# Substitutions in an antibody Fv against an SdpI/YhfL family protein

The target is an SdpI/YhfL family protein from Chitinophaga.

Target sequence: MKEIIQSTYFNASLLAGIVFLTMGFFIRRFPPKSKNTWYGYRSTLSTKNTAMWYAANNHAAYISRRLGTLLIIFGIGCAIFFTRQTEVFFYCTITPVIMSVLYMAGYTEWRLSQEFDEEGNRMEE

Starting Fv, numbered sequentially along each chain: VH: QVQLVQSGAEVKKPGASVKVSCKAFGYTFTSYTIHWVRQAPGQGLEWVGWISPKRGRTNYAQKFQGRVTMTRDTSISTAYMELSRLRSDDTAVYYCARNEPEDLTFDIWGQGTMVTVSS VL: DIQMTQSPSSVSASVGDRVTIACRASESIYGLLNWYQQRPGKAPQLLIYAADNLESGVPSRFSGSGSGTDFTLTINSLQPEDFATYYCQQHDGKSATFGGGTKLEIK

Backbone model:
Amino acid sequence: MKEIIQSTYFNASLLAGIVFLTMGFFIRRFPPKSKNTWYGYRSTLSTKNTAMWYAANNHAAYISRRLGTLLIIFGIGCAIFFTRQTEVFFYCTITPVIMSVLYMAGYTEWRLSQEFDEEGNRMEE
Amino acid sequence: QVQLVQSGAEVKKPGASVKVSCKAFGYTFTSYTIHWVRQAPGQGLEWVGWISPKRGRTNYAQKFQGRVTMTRDTSISTAYMELSRLRSDDTAVYYCARNEPEDLTFDIWGQGTMVTVSS
Amino acid sequence: DIQMTQSPSSVSASVGDRVTIACRASESIYGLLNWYQQRPGKAPQLLIYAADNLESGVPSRFSGSGSGTDFTLTINSLQPEDFATYYCQQHDGKSATFGGGTKLEIK
Repeated sequence: MKEIIQSTYFNASLLAGIVFLTMGFFIRRFPPKSKNTWYGYRSTLSTKNTAMWYAANNHAAYISRRLGTLLIIFGIGCAIFFTRQTEVFFYCTITPVIMSVLYMAGYTEWRLSQEFDEEGNRMEE
Repeated sequence: QVQLVQSGAEVKKPGASVKVSCKAFGYTFTSYTIHWVRQAPGQGLEWVGWISPKRGRTNYAQKFQGRVTMTRDTSISTAYMELSRLRSDDTAVYYCARNEPEDLTFDIWGQGTMVTVSS
Repeated sequence: DIQMTQSPSSVSASVGDRVTIACRASESIYGLLNWYQQRPGKAPQLLIYAADNLESGVPSRFSGSGSGTDFTLTINSLQPEDFATYYCQQHDGKSATFGGGTKLEIK
């Protein structure tokens, strides 16, 4: 256990990347049926109607898989490049995770605002 | 009290146009999209298109693109569907329906307008 | 455009029977499927929305199931007022496509 925690492969980017990828595939395979489901991407736009709910969760699952893959690649790269767990190492591996969470929300909300009008009608894809 | 009332039956010749009206009562007209659905005698339901009353945006089924025009007059809470270059196979009952946006359902339907196209 | 295939096109059944109507979409529509009932000479009326939710005032003998591409409407213990035509509908916020309909007739 201590050898694993002290390894540079134990870093925020690699761990979060696995979570993002796993979560993305889970939502793709088991799309939440409604806003009453205990999981799923939730926002004012995503809960506006049933079509927007499915669209939001589809977009969030898609981008979560892409961000997860990129975080895994970056986390492995950091594990090879850094020889030990310094403060710079932690900052470098945590920052992309924070940016990925923000990007996922921004991407999903932007896609919803482009696909649906203020009345909940789908415009163009 | 919430209801949609449509204009009366029409008889048209091939090549003419028809304009069906759908007046809304008992709700805020601009908050709900109006869809148009037709049904030929003895046949199933066929979706024609929708109009968003607030901005007048429309979307038409590909089959009717170029022949159908949907408009509205928000001052009298009325939606219109105009179908041009009528053919005998356009003979049908034309319904307007209110789209409930949260569940994406047609919760209120008009009584239907029979349009007969005969030569 | 999404194609909706409904089967059977007609069903003869007796009062008290259990009837199942199938609806298939050409591509995944998730749970964006509604069921309507149309009595002769009347406008259609909503029965079930989002695949399996009963509309207010609809008897509990009606039920819906399915997701993705395959959906069913089930009527348990048919009543005389249930003899009508039933339509499935996909509605994705852009377009609304109906199935071909299933006429439920008294045997």

Nothing here has been assayed; all structures and effects on binding are a model's predictions.

## 1. Heavy Pro101 and Glu102

Glutamate in place of heavy Pro101, with isoleucine in place of heavy Glu102, is predicted to improve binding. Heavy position 101 stays at the fringe of the interface. Isoleucine gives up a salt bridge to target Lys35, but its backbone keeps and extends the hydrogen bonding to target Thr50. Heavy Thr33 also loses its hydrogen bond to target Asn121, so the contacts do not readily explain the gain. This variant becomes the parent sequence.

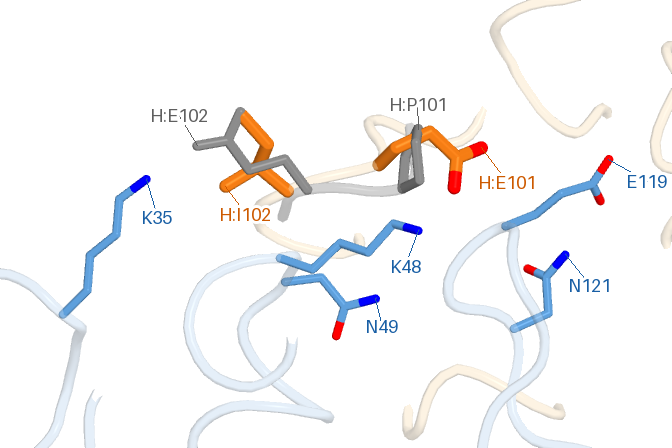
Heavy Glu101 and Ile102 (orange) replace proline and glutamate (gray) near target Lys35, Lys48, Asn49, Glu119 and Asn121 (blue). Dashes in these pictures mark polar contacts in a single prediction; only those that persist from model to model count as bonds in the text.

## 2. Heavy Ser52 and Arg57

Arginine in place of heavy Ser52, with asparagine in place of heavy Arg57, is expected to weaken the complex greatly. In the parent sequence, the serine hydrogen-bonds to target Glu119 and the arginine forms a salt bridge with target Asp117. The variant cannot be placed reliably on the target, so disruption at this acidic loop is only an inference. Neither substitution is kept.

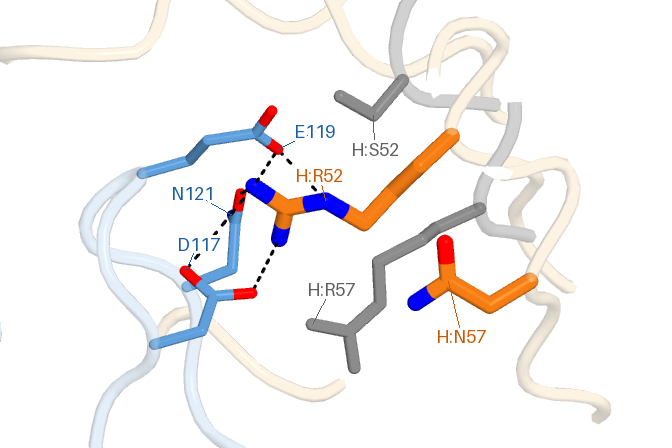
Heavy Arg52 and Asn57 replace serine and arginine near target Asp117, Glu119 and Asn121.

## 3. Heavy Glu101 and light Lys94

With tyrosine in place of both heavy Glu101 and light Lys94, the binder is predicted to hold the target far less firmly. The glutamate makes only glancing contacts, whereas the lysine lies against target Arg122 and pairs with target Glu124. Losing that charge pair may matter, but no dependable pose emerges and neither change is isolated. The parent sequence stands.

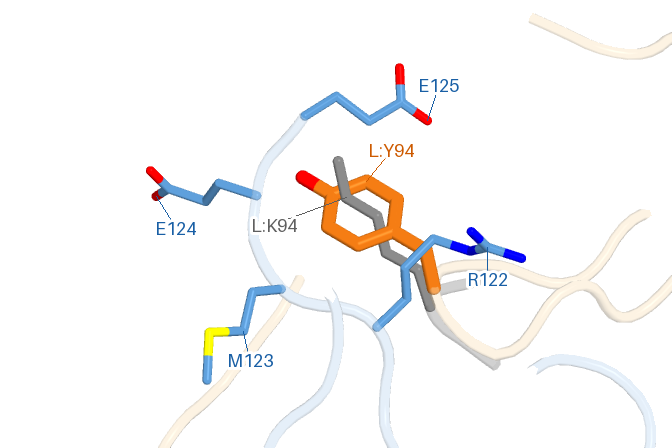
Light Tyr94 replaces lysine beside target Arg122 to Glu125.

## 4. Heavy Arg55 and Ile102

Tyrosine in place of both heavy Arg55 and heavy Ile102 leaves the modelled hold tighter than that of the parent sequence. Heavy Tyr55 trades a salt bridge with target Glu118 for packing against Glu119. Heavy Tyr102 keeps the backbone pairing with target Thr50, lies across target Lys35 and Thr47 to Thr50, and hydrogen-bonds to the Lys35 backbone. A broad ring with a polar tip plausibly suits these polar loops, though either site could supply the gain. Both substitutions are carried forward.

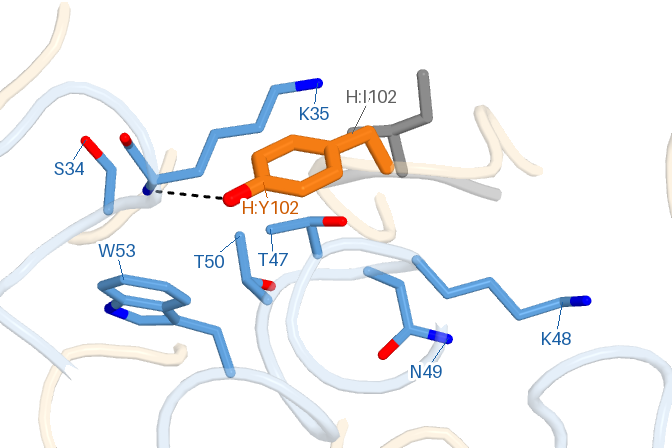
Heavy Tyr102 replaces isoleucine among target Lys35, Thr47 to Thr50 and Trp53.

## 5. Heavy Leu104 and light Tyr30

Phenylalanine in place of heavy Leu104, with lysine in place of light Tyr30, is predicted to impair binding severely. In the parent sequence, the leucine rests against target Asn49 and Ala51, and the tyrosine against target Tyr54. Either change could spoil the fit along this helix, but there is no trustworthy pose to show how. Both are dropped.

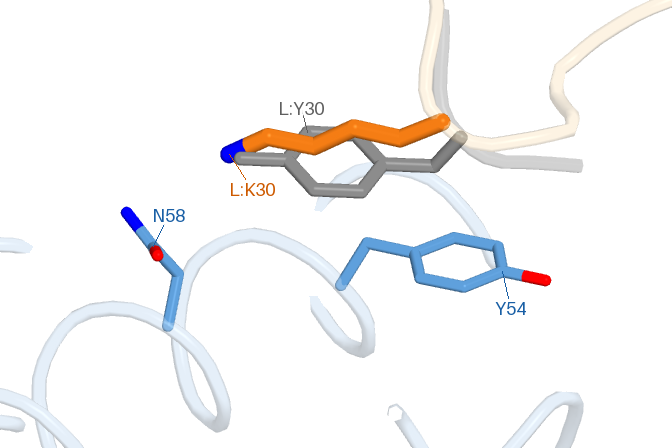
Light Lys30 replaces tyrosine near target Tyr54 and Asn58, with the variant overlaid on the parent's pose.

## 6. Heavy Arg57 and Asp103

Asparagine in place of heavy Arg57, with threonine in place of heavy Asp103, is expected to weaken the complex sharply. The arginine now forms salt bridges with target Asp117, Glu118 and Glu119, while the aspartate only grazes target Thr50. Lost charge complementarity seems the likelier cause, although the variant's placement is uncertain. The parent sequence is retained.

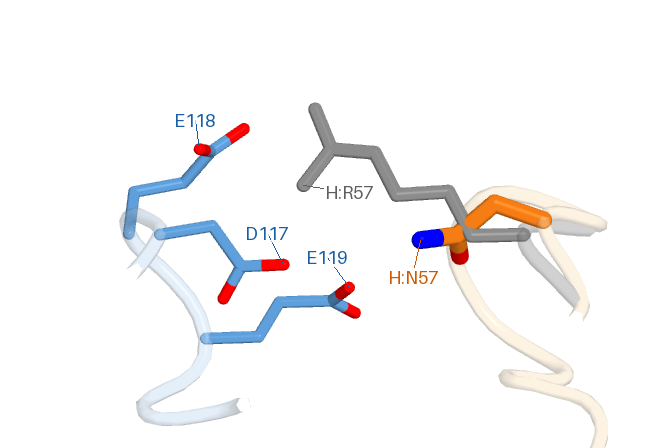
Heavy Asn57 replaces arginine near target Asp117 to Glu119, with the variant overlaid on the parent's pose.

## 7. Heavy Arg57 and Leu104

With asparagine in place of heavy Arg57 and phenylalanine in place of heavy Leu104, the binder is predicted to hold the target much less firmly. The changes affect residues facing both the acidic loop and target Ala51, and no reliable pose results. Every variant containing heavy Asn57 fares badly, but each carries another substitution that could share the blame. This pair is discarded.

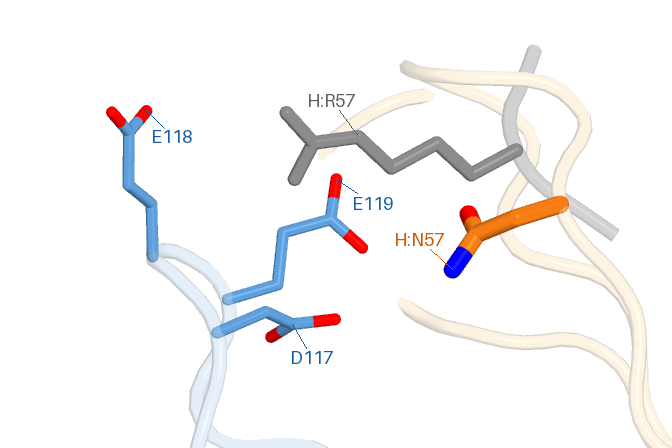
Heavy Asn57 replaces arginine beside target Asp117, Glu118 and Glu119.

## 8. Light Gly93

Glutamate in place of light Gly93 leaves the predicted hold far looser. The glycine pairs backbone to backbone with target Arg122. A side chain might crowd this close approach, distort the loop or bring unwelcome charge toward the target's acidic residues; without a credible pose, these causes cannot be separated. Glycine stays.

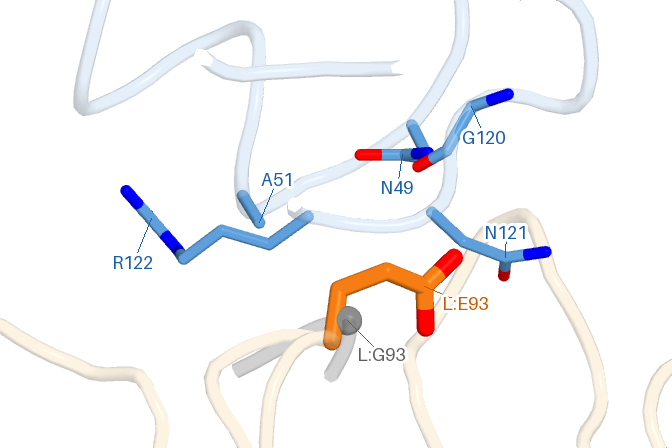
Light Glu93 replaces glycine near target Asn49, Ala51 and Gly120 to Arg122.

## 9. Heavy Asp103

Alanine in place of heavy Asp103 is predicted to impair binding. Both residues merely brush target Thr50, but neighbouring heavy Tyr102 loses its hydrogen bond to target Lys35 and its contact with target Thr47. The aspartate may therefore help indirectly by shaping CDR-H3, and it is retained.

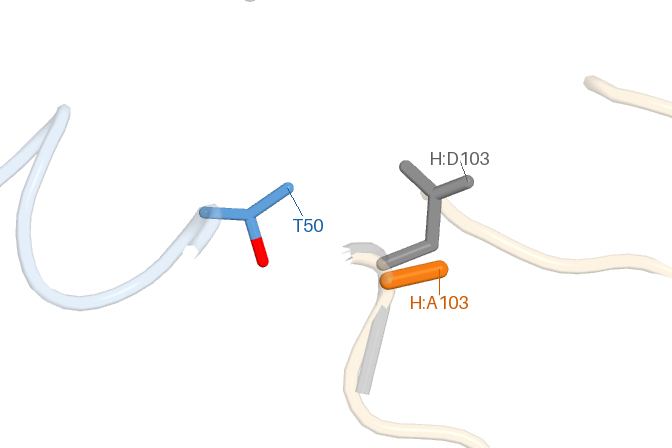
Heavy Ala103 replaces aspartate beside target Thr50.

## 10. Heavy Asp103 and Leu104

Tyrosine in place of heavy Asp103, with tryptophan in place of heavy Leu104, is expected to weaken the complex. The tyrosine gains packing against target Thr50, but the tryptophan abandons leucine's contacts with target Asn49 and Ala51 and scarcely reaches Asn121. The new contact apparently cannot make up for removing the leucine, the aspartate or both. Neither change is kept.

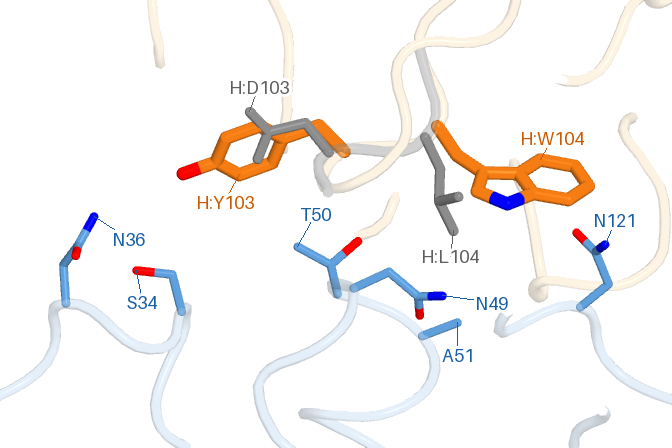
Heavy Tyr103 and Trp104 replace aspartate and leucine near target Asn49, Thr50, Ala51 and Asn121.

## 11. Light Asp92

With tryptophan in place of light Asp92, the binder is predicted to hold the target more firmly. The backbone hydrogen bond to target Arg122 persists, and the indole now covers target Ala51, Tyr54, Ala55 and Arg122. The small alanines probably leave a nonpolar surface that a large ring can bury. This seems to outweigh the losses: light Gly93 and Lys94 give up their respective hydrogen bond and packing with target Arg122, and heavy Tyr102 leaves target Thr47. Tryptophan joins the parent sequence.

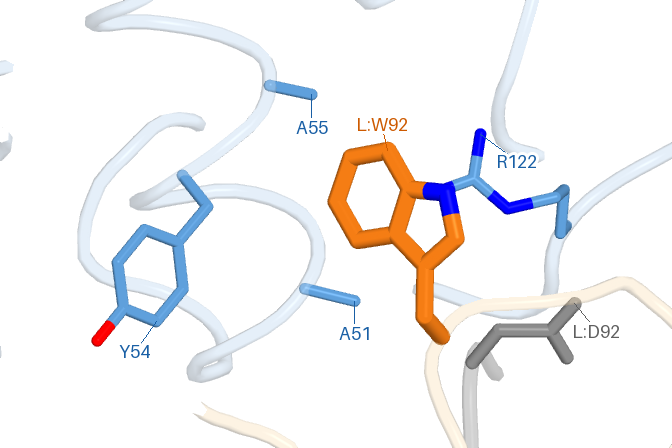
Light Trp92 replaces aspartate against target Ala51, Tyr54, Ala55 and Arg122.

## 12. Heavy Trp50

Tyrosine in place of heavy Trp50 leaves the computed hold about as it was. Either ring rests against target Asn121, suggesting that tryptophan's extra bulk adds little. The parent sequence keeps tryptophan.

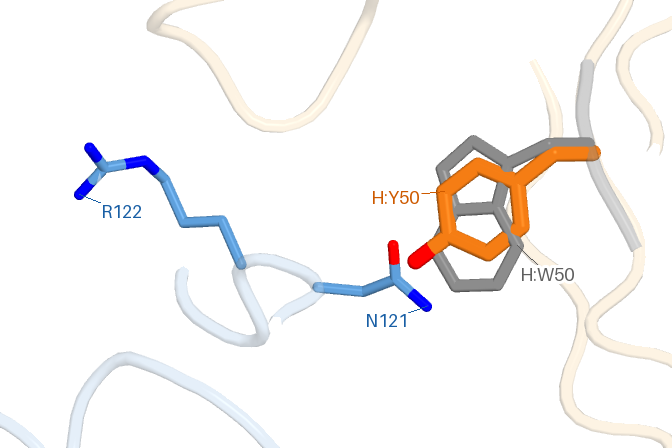
Heavy Tyr50 replaces tryptophan near target Asn121 and Arg122.

## 13. Heavy Tyr102

Glutamate in place of heavy Tyr102 has essentially no predicted effect on binding. A salt bridge to target Lys35 replaces the ring's packing and hydrogen bond, perhaps compensating for them, while the backbone bonds to target Thr50 survive. Tyrosine is retained.

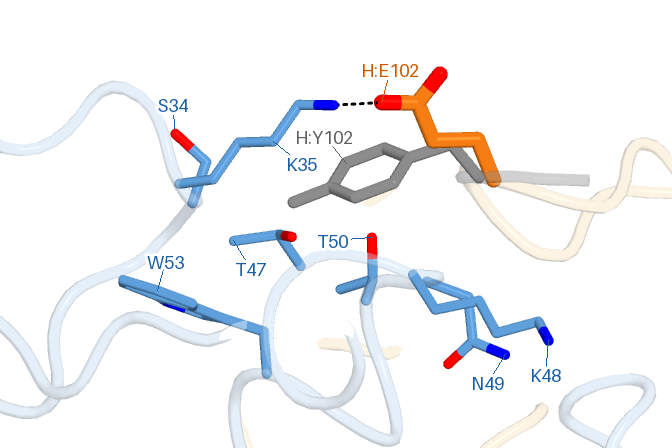
Heavy Glu102 replaces tyrosine among target Lys35, Thr47 to Thr50 and Trp53.

## 14. Heavy Trp50 and Tyr102

Glutamine in place of both heavy Trp50 and heavy Tyr102 is expected to leave the complex about as stable. Heavy Gln50 only skims target Asn121, heavy Gln102 keeps just the backbone bonds to target Thr50, and light Lys94 loses its salt bridge with target Glu124. Such tolerance suggests that the backbone matters more than the side chain at heavy position 102, and that the salt bridge is dispensable here. The parent sequence is unchanged.

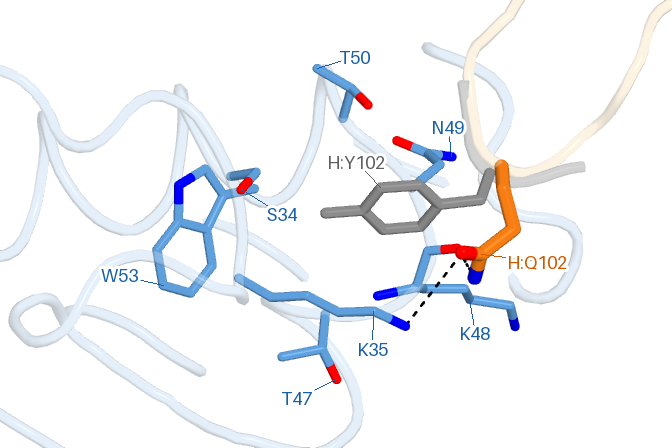
Heavy Gln102 replaces tyrosine among target Lys35, Thr47 to Thr50 and Trp53.

## 15. Heavy Glu101

With aspartate in place of heavy Glu101, the binder is predicted to hold the target about as firmly. Both acids make only marginal contact with target Lys48 and Asn49, so shortening the side chain presumably costs little. Glutamate stays.

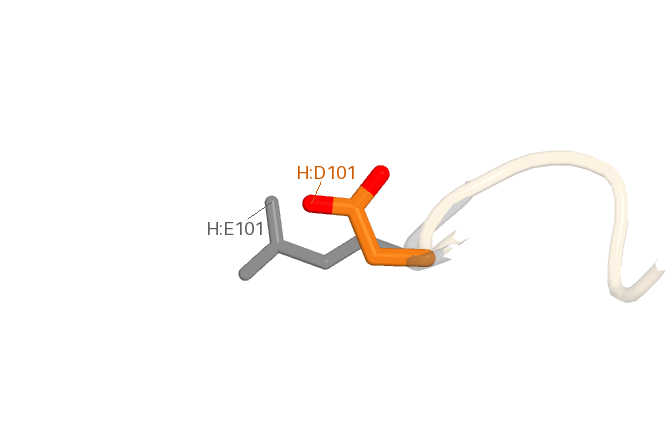
Heavy Asp101 replaces glutamate, with no target residue near enough to draw.

## 16. Light Lys94

Arginine in place of light Lys94 leaves the modelled hold much the same. It preserves the positive charge, the salt bridge to target Glu124 and the packing against target Met123 and Glu124. Added contact with target Arg122 brings no clear benefit, and lysine is kept.

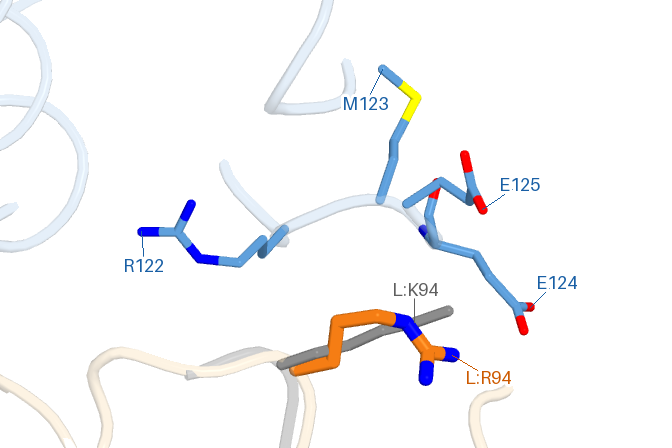
Light Arg94 replaces lysine beside target Arg122 to Glu125.

## 17. Light Leu32

Phenylalanine in place of light Leu32 is predicted to impair binding severely. Like leucine, it touches target Thr50, Ala51 and Tyr54. However, heavy Leu104 loses contact with target Ala51, and light Trp92 with target Ala51 and Ala55. The larger ring probably pushes these neighbours off the helix. Leucine is retained.

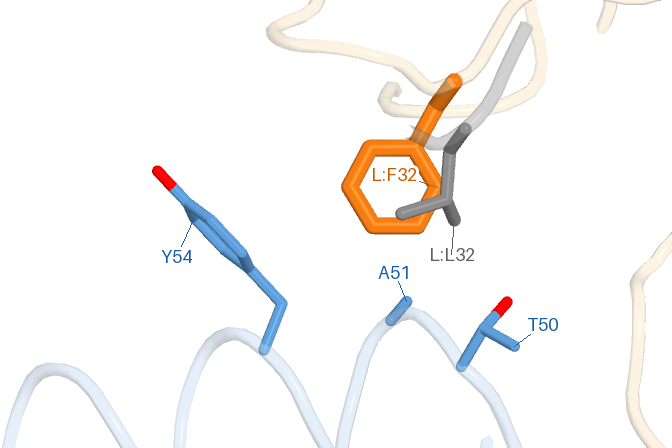
Light Phe32 replaces leucine against target Thr50, Ala51 and Tyr54.

## The resulting design

Variant 11 is the best overall, carrying heavy Tyr55, Glu101 and Tyr102 and light Trp92. It is predicted to bind far better than the starting Fv, with moderate confidence in the modelled interface.

Final sequence: VH: QVQLVQSGAEVKKPGASVKVSCKAFGYTFTSYTIHWVRQAPGQGLEWVGWISPKYGRTNYAQKFQGRVTMTRDTSISTAYMELSRLRSDDTAVYYCARNEEYDLTFDIWGQGTMVTVSS VL: DIQMTQSPSSVSASVGDRVTIACRASESIYGLLNWYQQRPGKAPQLLIYAADNLESGVPSRFSGSGSGTDFTLTINSLQPEDFATYYCQQHWGKSATFGGGTKLEIK

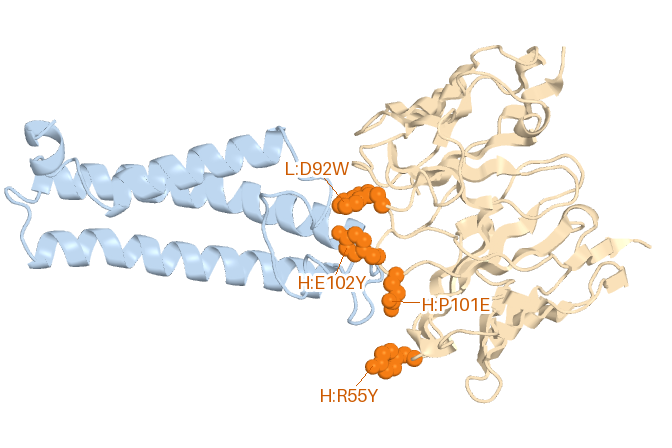
The final complex shows the target in pale blue, the binder in pale orange and side chains that differ from the start as orange spheres.

## What the predictions favor

Around the target helix bearing Ala51, Tyr54 and Ala55, the predictions favor closely fitted hydrophobic side chains: light Trp92, Leu32 and Tyr30, with heavy Leu104. Added bulk helps at light position 92 but is costly at light position 32. Aromatic residues at heavy position 104 appear only in poorer variants, though never alone.

Against the target's acidic loop, Asp117 to Glu119, the favored arrangement is positively charged heavy Arg57, small hydrogen-bonding Ser52 and aromatic Tyr55. Near target Glu124, either lysine or arginine serves at light position 94.

Heavy position 102 bonds to target Thr50 through its backbone and accepts tyrosine, glutamate or glutamine; heavy positions 50 and 101 also allow some variation. Light Gly93 and heavy Asp103 are best left alone, since the substitutions tried there weaken predicted binding even though these residues offer the target little or no side-chain contact.